Side-chain recognition in a nanobody against a DUF427 protein

The target was a DUF427 domain-containing protein from Hyphomicrobiales.

Target sequence: MPEKPVRIPGPDHPITIEANPARVVVTLAGRVIADSRRALTLREASYPPVQYIPRDDVDMSLLETSLHTTYCPYKGQCSYYSIPFGGEGAVNAAWSYEAPYQSVVAIKDHLAFYPDRVDRIAQD

Starting nanobody, numbered sequentially rather than by an antibody scheme: QVQLVESGGGLVQTGDSLRLSCAASGRTLSLYSIGWFRQAPGKERELVAAISEFGRRTYYADFAKGRFTISRDNAKNMLYLRMSSLKPEDTAVYYCAALSSPGFILREEYFLYWGQGTQVTVSS

A model of the two together, with the target as the first chain:
């Protein structure tokens, strides 16, 4: 069996990661899931930017580890977390690349959230 | 891990409608954004339509807009593509594929699980 493909970002598929100086707050059902001034903005090709929030700025006690995993050829294996008090709408609501490939190593120990599986991802 | 099997292809005439189905097994389809691709003889494979895990986001290629509708039934573990106003140019093998990356990044290399395809032939 061939190994999973590995790709390096380039002109056909650019990926950039930049510090986000804004305050990023993730809320669900009136509760703060994450609150950070140290988020990283990952931009990938023409897709909307994604905020990666340091794990230390996420209330991990509100999250539950999921058995679901996926794979990105540019970033590596992706792990998921659910937010149990959010019910079915918050299943696999967050993801993390725990061993990211070198080109995106900066997002190690960061979580990102699906905007439609939380109430708000605010930037101030 | 997820197994995908397409059905519903066949020979039809210009102007006809046809519904393709994609049955998933091994894993629940609700874990994945899913897309339909097609490949005509001598052409590169191209994305036709895609739908997110809970159906809140959809994508249609320009040639499909207004004629094709993607839908999913997570309770039945099924994905559908309804095609109307079919043209000879729609003749192709149609594939169902699961997106194996967080977000809705619709690059072919992010689709890791593929069905074997179903032939659609549209005669004049």
């Amino acid at each position: 069996m061939p190994e999973k493909p590995v790709r390096i970002p380039g002109p056909d598929h650019p990926i950039t990661i930049e510090a986000n100086p804004a305050r990023v707050v993730v809320t669900l059902a009136g509760r703060v899931i994450a609150d950070s001034r140290r988020a990283l903005t990952l931009r990938e090709a023409s897709y909307p930017p994604v905020q990666y929030i340091p794990r230390d700025d996420v209330d991990m006690s509100l999250l539950e580890t999921s058995l679901h995993t996926t794979y990105c050829p540019y970033k590596g294996q992706c792990s998921y977390y659910s937010i149990p008090f959010g019910g079915e709408g918050a299943v696999n609501a967050a993801w993390s690349y725990e061993a990211p490939y070198q080109s995106v190593v900066a997002i190690k120990d960061h979580l990102a959230f699906y905007p439609d599986r939380v109430d708000r991802i605010a930037q101030d | 891990q997820v197994q995908l099997v397409e059905s519903g292809g066949g020979l039809v005439q210009t102007g006809d409608s046809l519904r393709l189905s994609c049955a998933a097994s091994g894993r629940t389809l609700s874990l994945y954004s899913i897309g339909w691709f097609r490949q005509a003889p001598g052409k590169e494979r191209e994305l036709v339509a895609a739908i997110s895990e809970f159906g809140r986001r959809t994508y249609y290629a320009d040639f499909a807009k207004g004629r094709f509708t993607i839908s999913r039934d997570n309770a039945k573990n099924m994905l559908y593509l309804r095609m109307s106003s079919l043209k000879p140019e729609d003749t192709a093998v149609y594939y169902c594929a699961a997106l194996s990356s967080p977000g809705f990044i619709l690059r072919e290399e992010y689709f890791l699980y593929w069905g074997q395809g179903t032939q659609v032939t549209v005669s004049s």

However plausible they seem, the structures and binding effects described here were all computed, not measured.

The first variant combined Y32->V in CDR1 with P102->F in CDR3, and its predicted affinity was far lower than that of the starting design. Originally, binder Y32 lay against target H68, while P102 nestled among target C78, Y80, W95 and Y97. The variant could not be placed on the target with confidence. Phenylalanine may have been too bulky for the proline's niche, but the effects of the two mutations could not be separated.

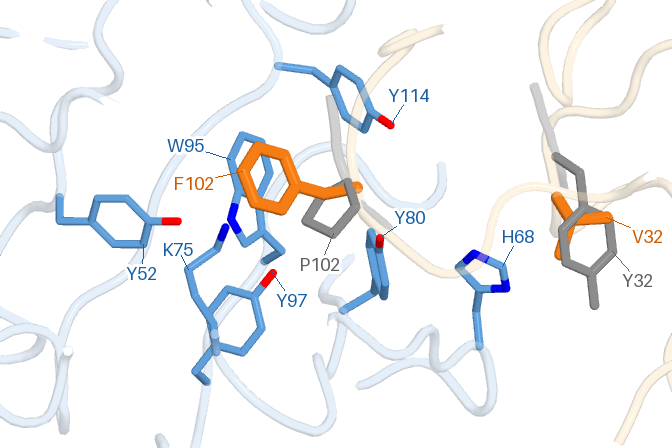
P102->F and Y32->V with target residues including H68, Y80, W95 and Y97; old side chains are gray, new ones orange and target residues blue. Only one of the repeated predictions is pictured each time, with dashes for its possible hydrogen bonds; the text follows the consensus of the predictions, so the two can differ.

Y110->Q, in CDR3, was predicted to impair binding severely. The tyrosine had hydrogen-bonded to target H13 and E44 and rested against C72, P73 and Y74. With glutamine, no reliable complex emerged. An amide can form hydrogen bonds, but it probably lacked the reach and the broad ring needed to serve both sets of partners.

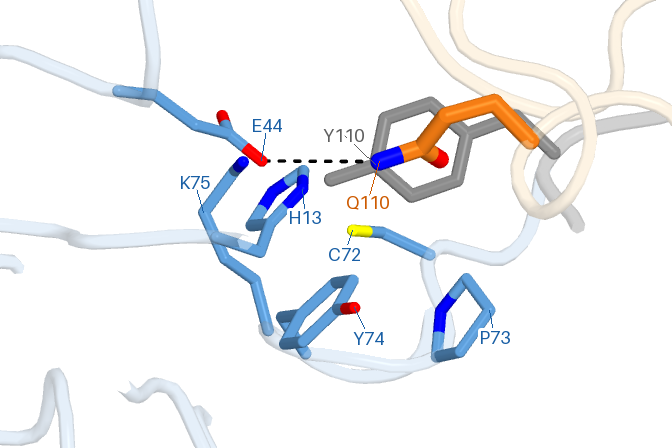
Y110->Q beside target H13, E44, C72, P73 and Y74.

The CDR3 mutation I105->G was strongly disfavored by the calculation. Isoleucine had supplied a nonpolar contact with target Y47, and without it the binding mode became uncertain. Glycine removes the side chain and frees the backbone, either of which could have unsettled the loop.

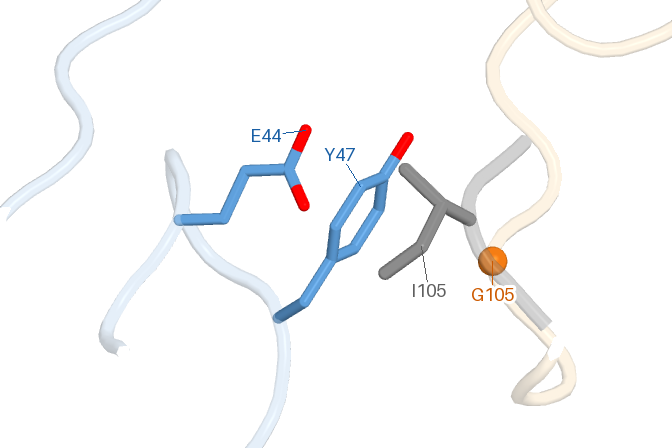
I105->G near target E44 and Y47.

With R56->L in CDR2, predicted affinity was essentially unchanged, and the starting design remained the current lead. Leucine leaned on target D116 just as arginine had. Despite their opposite charges, arginine and aspartate had formed no salt bridge in the starting model, which may explain why a neutral side chain served equally well.

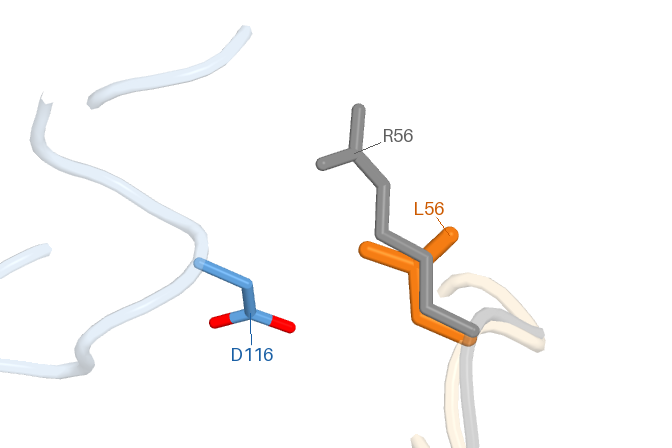
R56->L next to target D116.

Predicted affinity decreased sharply with Y110->K. The tyrosine's hydrogen bonds to target H13 and E44, and its packing from C72 to Y74, gave way to a complex too uncertain to interpret. Lysine might in principle have paired with E44, but this result and the one for glutamine suggested that neither charge nor polarity could replace a ring bearing a hydroxyl.

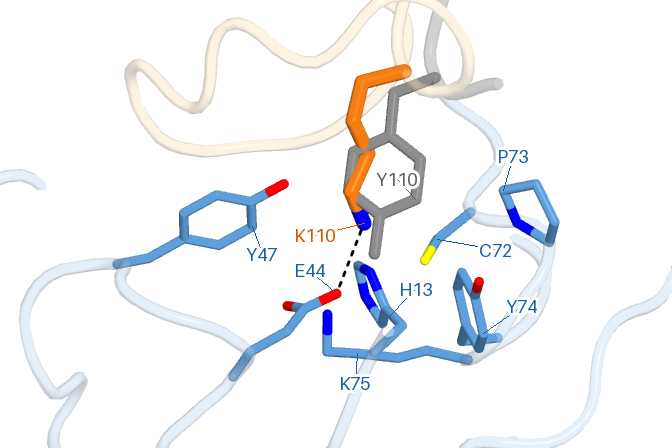
Y110->K among target H13, E44, Y47, P73 and Y74.

The variant carrying I105->P scored about level with the current lead and was not retained. Proline preserved the contact with target Y47. Set beside glycine, it suggested that this position needed some nonpolar surface or backbone restraint more than the particular shape of isoleucine.

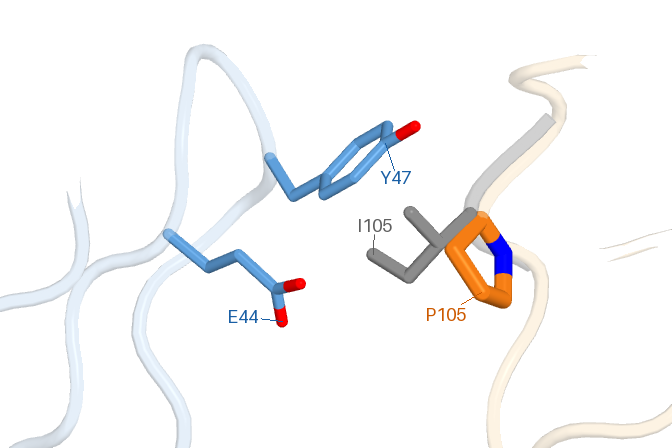
I105->P with target E44 and Y47.

S101->V, in CDR3, was predicted to improve binding, and this variant became the current lead. Serine had only grazed target T70, C72, Y80 and Y97, whereas valine settled against C72. Elsewhere, the backbone of binder S100 gained a hydrogen bond to target T70, and binder E109 gained a salt bridge to target R7. A small, branched hydrophobic group plausibly suited the cysteine better than a hydroxyl did, and it may also have steadied the loop.

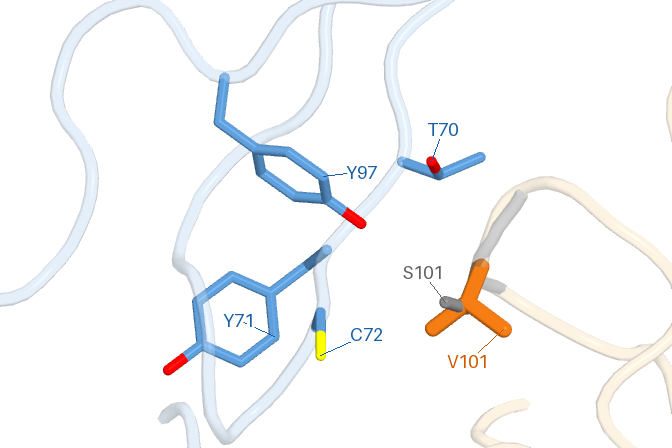
S101->V beside target T70, Y71, C72 and Y97.

On this new background, F104->E gave a lower predicted affinity. Neither residue at this CDR3 position made a persistent contact with the target, so direct interactions did not explain the result. Binder E109 did lose its packing against target Y74, hinting that the exchange of a ring for a charge had altered the loop's shape.

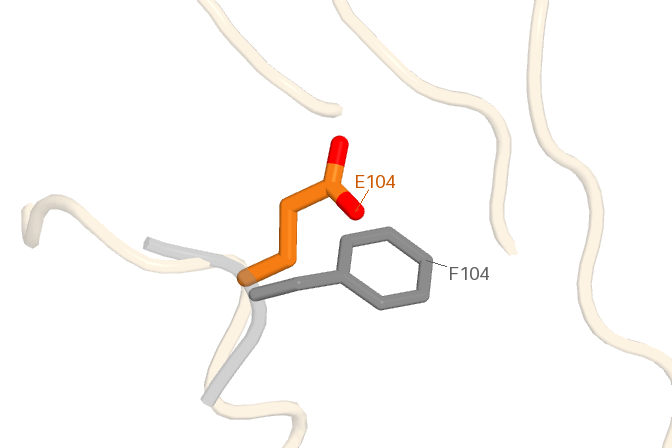
F104->E, with no target residue near enough to be drawn.

The pair P102->L and L106->I was far inferior by the score. In the current lead, P102 fitted against target C78, Y80, W95 and Y114, while L106 merely brushed target Y47. The double mutant had no dependable bound arrangement. Loss of proline's compact, rigid ring from an aromatic niche was a reasonable suspect, although a branch closer to the backbone at position 106 could also have contributed.

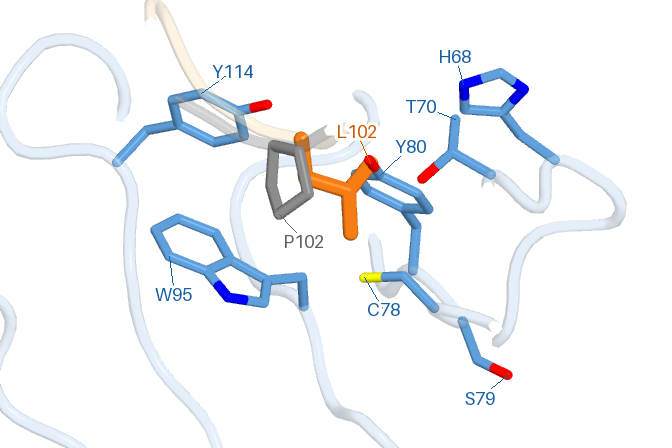
P102->L, with the variant laid onto the earlier design's pose, among target C78, Y80, W95 and Y114.

The calculation also strongly disfavored L106->N, which left the nanobody's placement unresolved. The leucine's marginal contact with target Y47 was too small to account for so large an effect. Its hydrophobic side chain may instead have supported the fold of CDR3 in a way that a polar amide could not.

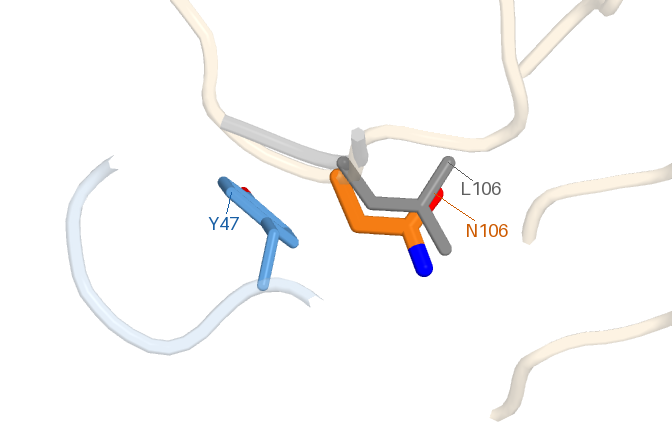
L106->N near target Y47.

Shortening a CDR3 acid by E109->D decreased predicted affinity. Glutamate had formed a salt bridge with target R7, hydrogen-bonded to H13 and Y74, and lain against R7 and Y74. Aspartate kept only the interactions with R7. Binder Y110 also lost its packing with target H13, and a new contact between binder L112 and target P5 did not compensate. Since the charge was conserved, the extra methylene of glutamate was probably what let it reach several partners at once.

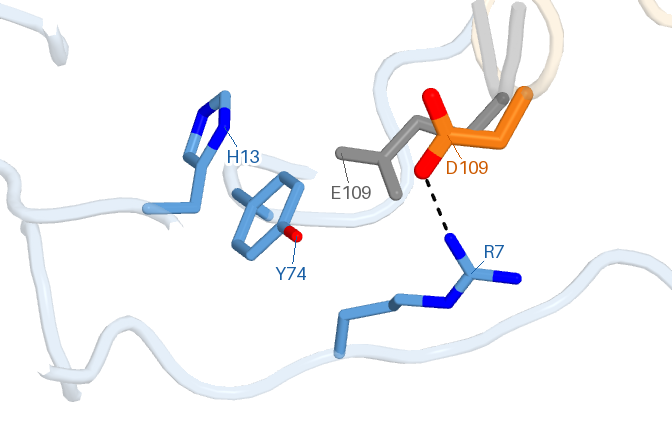
E109->D with target R7, H13 and Y74.

Together, E53->V in CDR2 and P102->G were predicted to impair binding greatly. The first removed a salt bridge to target R117, the second removed the ring seated against target C78, Y80, W95 and Y114, and no trustworthy complex was obtained. Either loss might have sufficed. As with the earlier replacements of P102, a second mutation obscured the proline's own contribution.

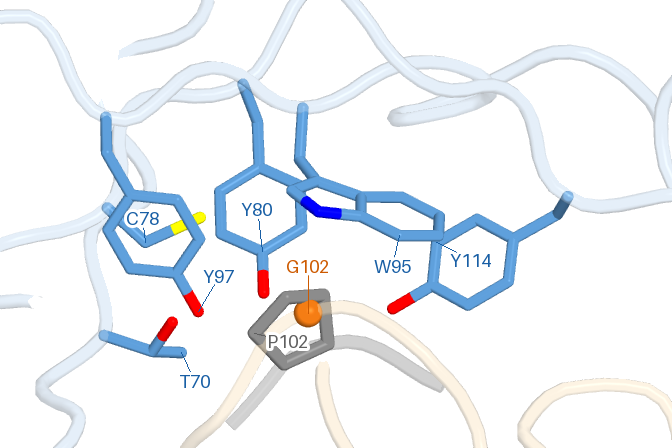
P102->G among target C78, Y80, W95, Y97 and Y114.

R27->S, in CDR1, made no appreciable difference to predicted affinity and was not carried forward. Neither arginine nor serine engaged the target steadily, consistent with a position at the fringe of the interface.

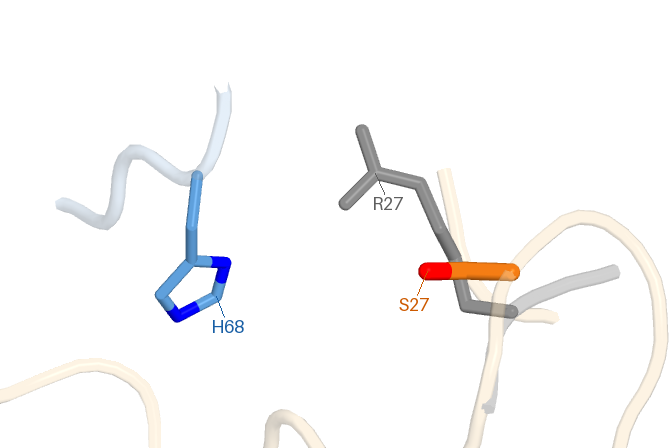
R27->S with target H68.

Predicted affinity increased with R57->Q in CDR2, which joined V101 in the current lead. Both side chains only skimmed target D116. Two contacts were actually lost: the hydrogen bond from the binder's S100 backbone to target T70, and the packing of binder E109 against target Y74. The contacts therefore offered no explanation for the gain.

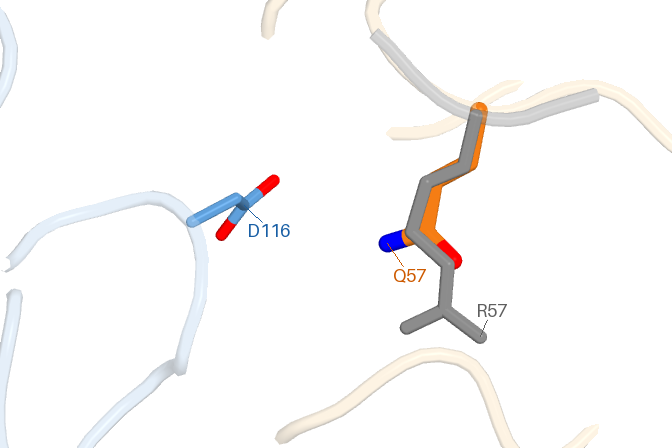
R57->Q next to target D116.

I105->G was then made in the design carrying V101 and Q57, and it was inferior by the score. Glycine scarcely reached target Y47, against which isoleucine had rested. Binder Y110 picked up a contact with that tyrosine, but this apparently did not make up for the missing side chain.

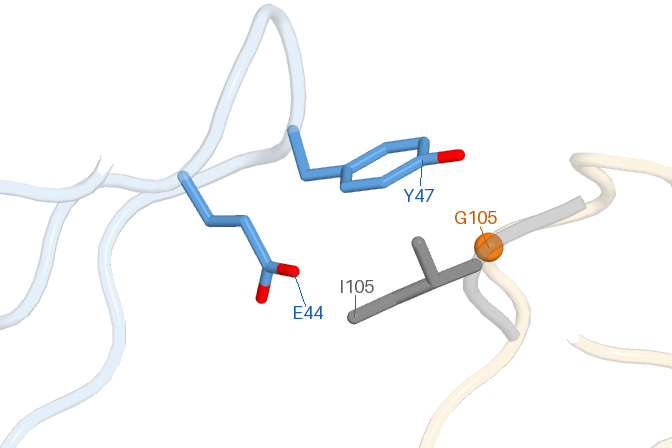
I105->G beside target E44 and Y47.

A variant combining Q57->H with the CDR3 mutation R107->L was favored by the calculation and became the current lead. Histidine formed a hydrogen bond to target D116, which glutamine had hardly touched. R107 had hydrogen-bonded to target H13 and the backbone of D12 while lying against H13 and Y47; leucine kept only the contact with Y47. In addition, binder R27 gained a hydrogen bond to target H68, and binder E109 again met the ring of target Y74. The benefit could have come from the new bond to D116, from a wholly nonpolar neighbor for Y47, or from both, since neither mutation was tested alone.

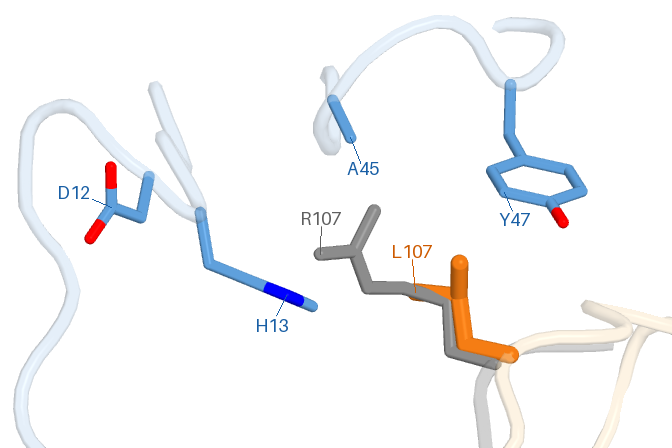
R107->L near target D12, H13, A45 and Y47.

When I105->G was introduced alongside H57 and L107, predicted affinity was much lower than that of the current lead. Contact between position 105 and target Y47 again dwindled to almost nothing. The backbone of binder L107 gained a hydrogen bond to Y47, while binder R27 lost its bond to target H68. Glycine had now fared poorly in three backgrounds, supporting the inference that this position needed nonpolar bulk, stiffness or both.

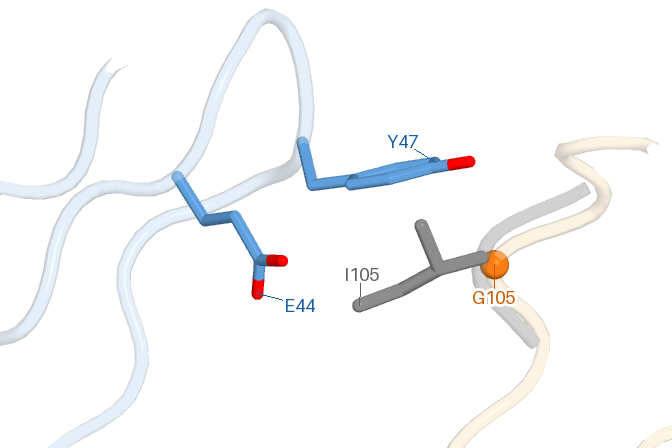
I105->G shown with target E44 and Y47.

S100->N, in CDR3, gave a higher predicted affinity and was retained. Serine had made two hydrogen bonds to the backbone of target Y71, one from its own backbone and one from its side chain. Asparagine kept the backbone pairing and traded the other bond for packing against target T70. Binder R27 lost its bond to target H68, and binder L112 its contact with target Y71. The larger side chain may have fitted this target strand well enough to outweigh those losses.

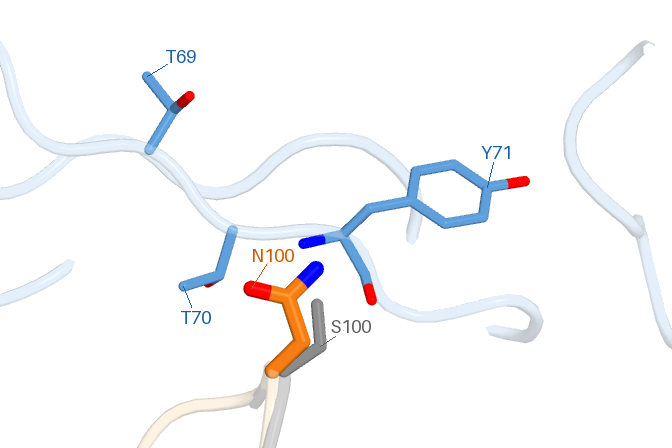
S100->N beside target T69, T70 and Y71.

This last variant was the best overall. It differed from the starting nanobody by R57->H, S100->N, S101->V and R107->L, its predicted affinity was far higher, and its interface was modelled with confidence.

Final sequence: QVQLVESGGGLVQTGDSLRLSCAASGRTLSLYSIGWFRQAPGKERELVAAISEFGRHTYYADFAKGRFTISRDNAKNMLYLRMSSLKPEDTAVYYCAALNVPGFILLEEYFLYWGQGTQVTVSS

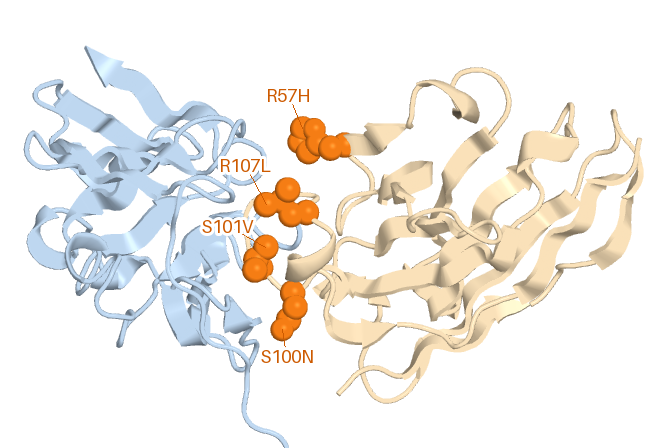
The whole final complex, with the target pale blue, the binder pale orange and the side chains that differ from the start as orange spheres.

The predictions favored a binder whose CDR3 carried most of the interface. Along the target strand from T70 to C72, they preferred asparagine at binder position 100, paired through its backbone with Y71, followed by a small hydrophobic valine at 101. Proline at 102 occupied the niche formed by target C78, Y80, W95 and Y97, and the backbone of binder G103 bonded to target Y114. Target Y47 was well served by nonpolar neighbors, namely isoleucine or proline at 105 and leucine at 107. The patch comprising target R7, H13, E44 and Y74 called for the full reach of glutamate at 109 and the ring and hydroxyl of tyrosine at 110. In support, binder L31 and Y32 covered target H68, binder E53 and F54 engaged target R117, and binder R56 and H57 hydrogen-bonded to target D116.

The calculations argued against glycine at binder position 105, a shorter acid at 109, and glutamine or lysine at 110. Every variant lacking P102 was also strongly disfavored, though each carried another mutation. The arginines at 27 and 56 tolerated the replacements tried, whereas at 104 and 106 the predictions favored keeping hydrophobic side chains, even though these made little or no contact with the target.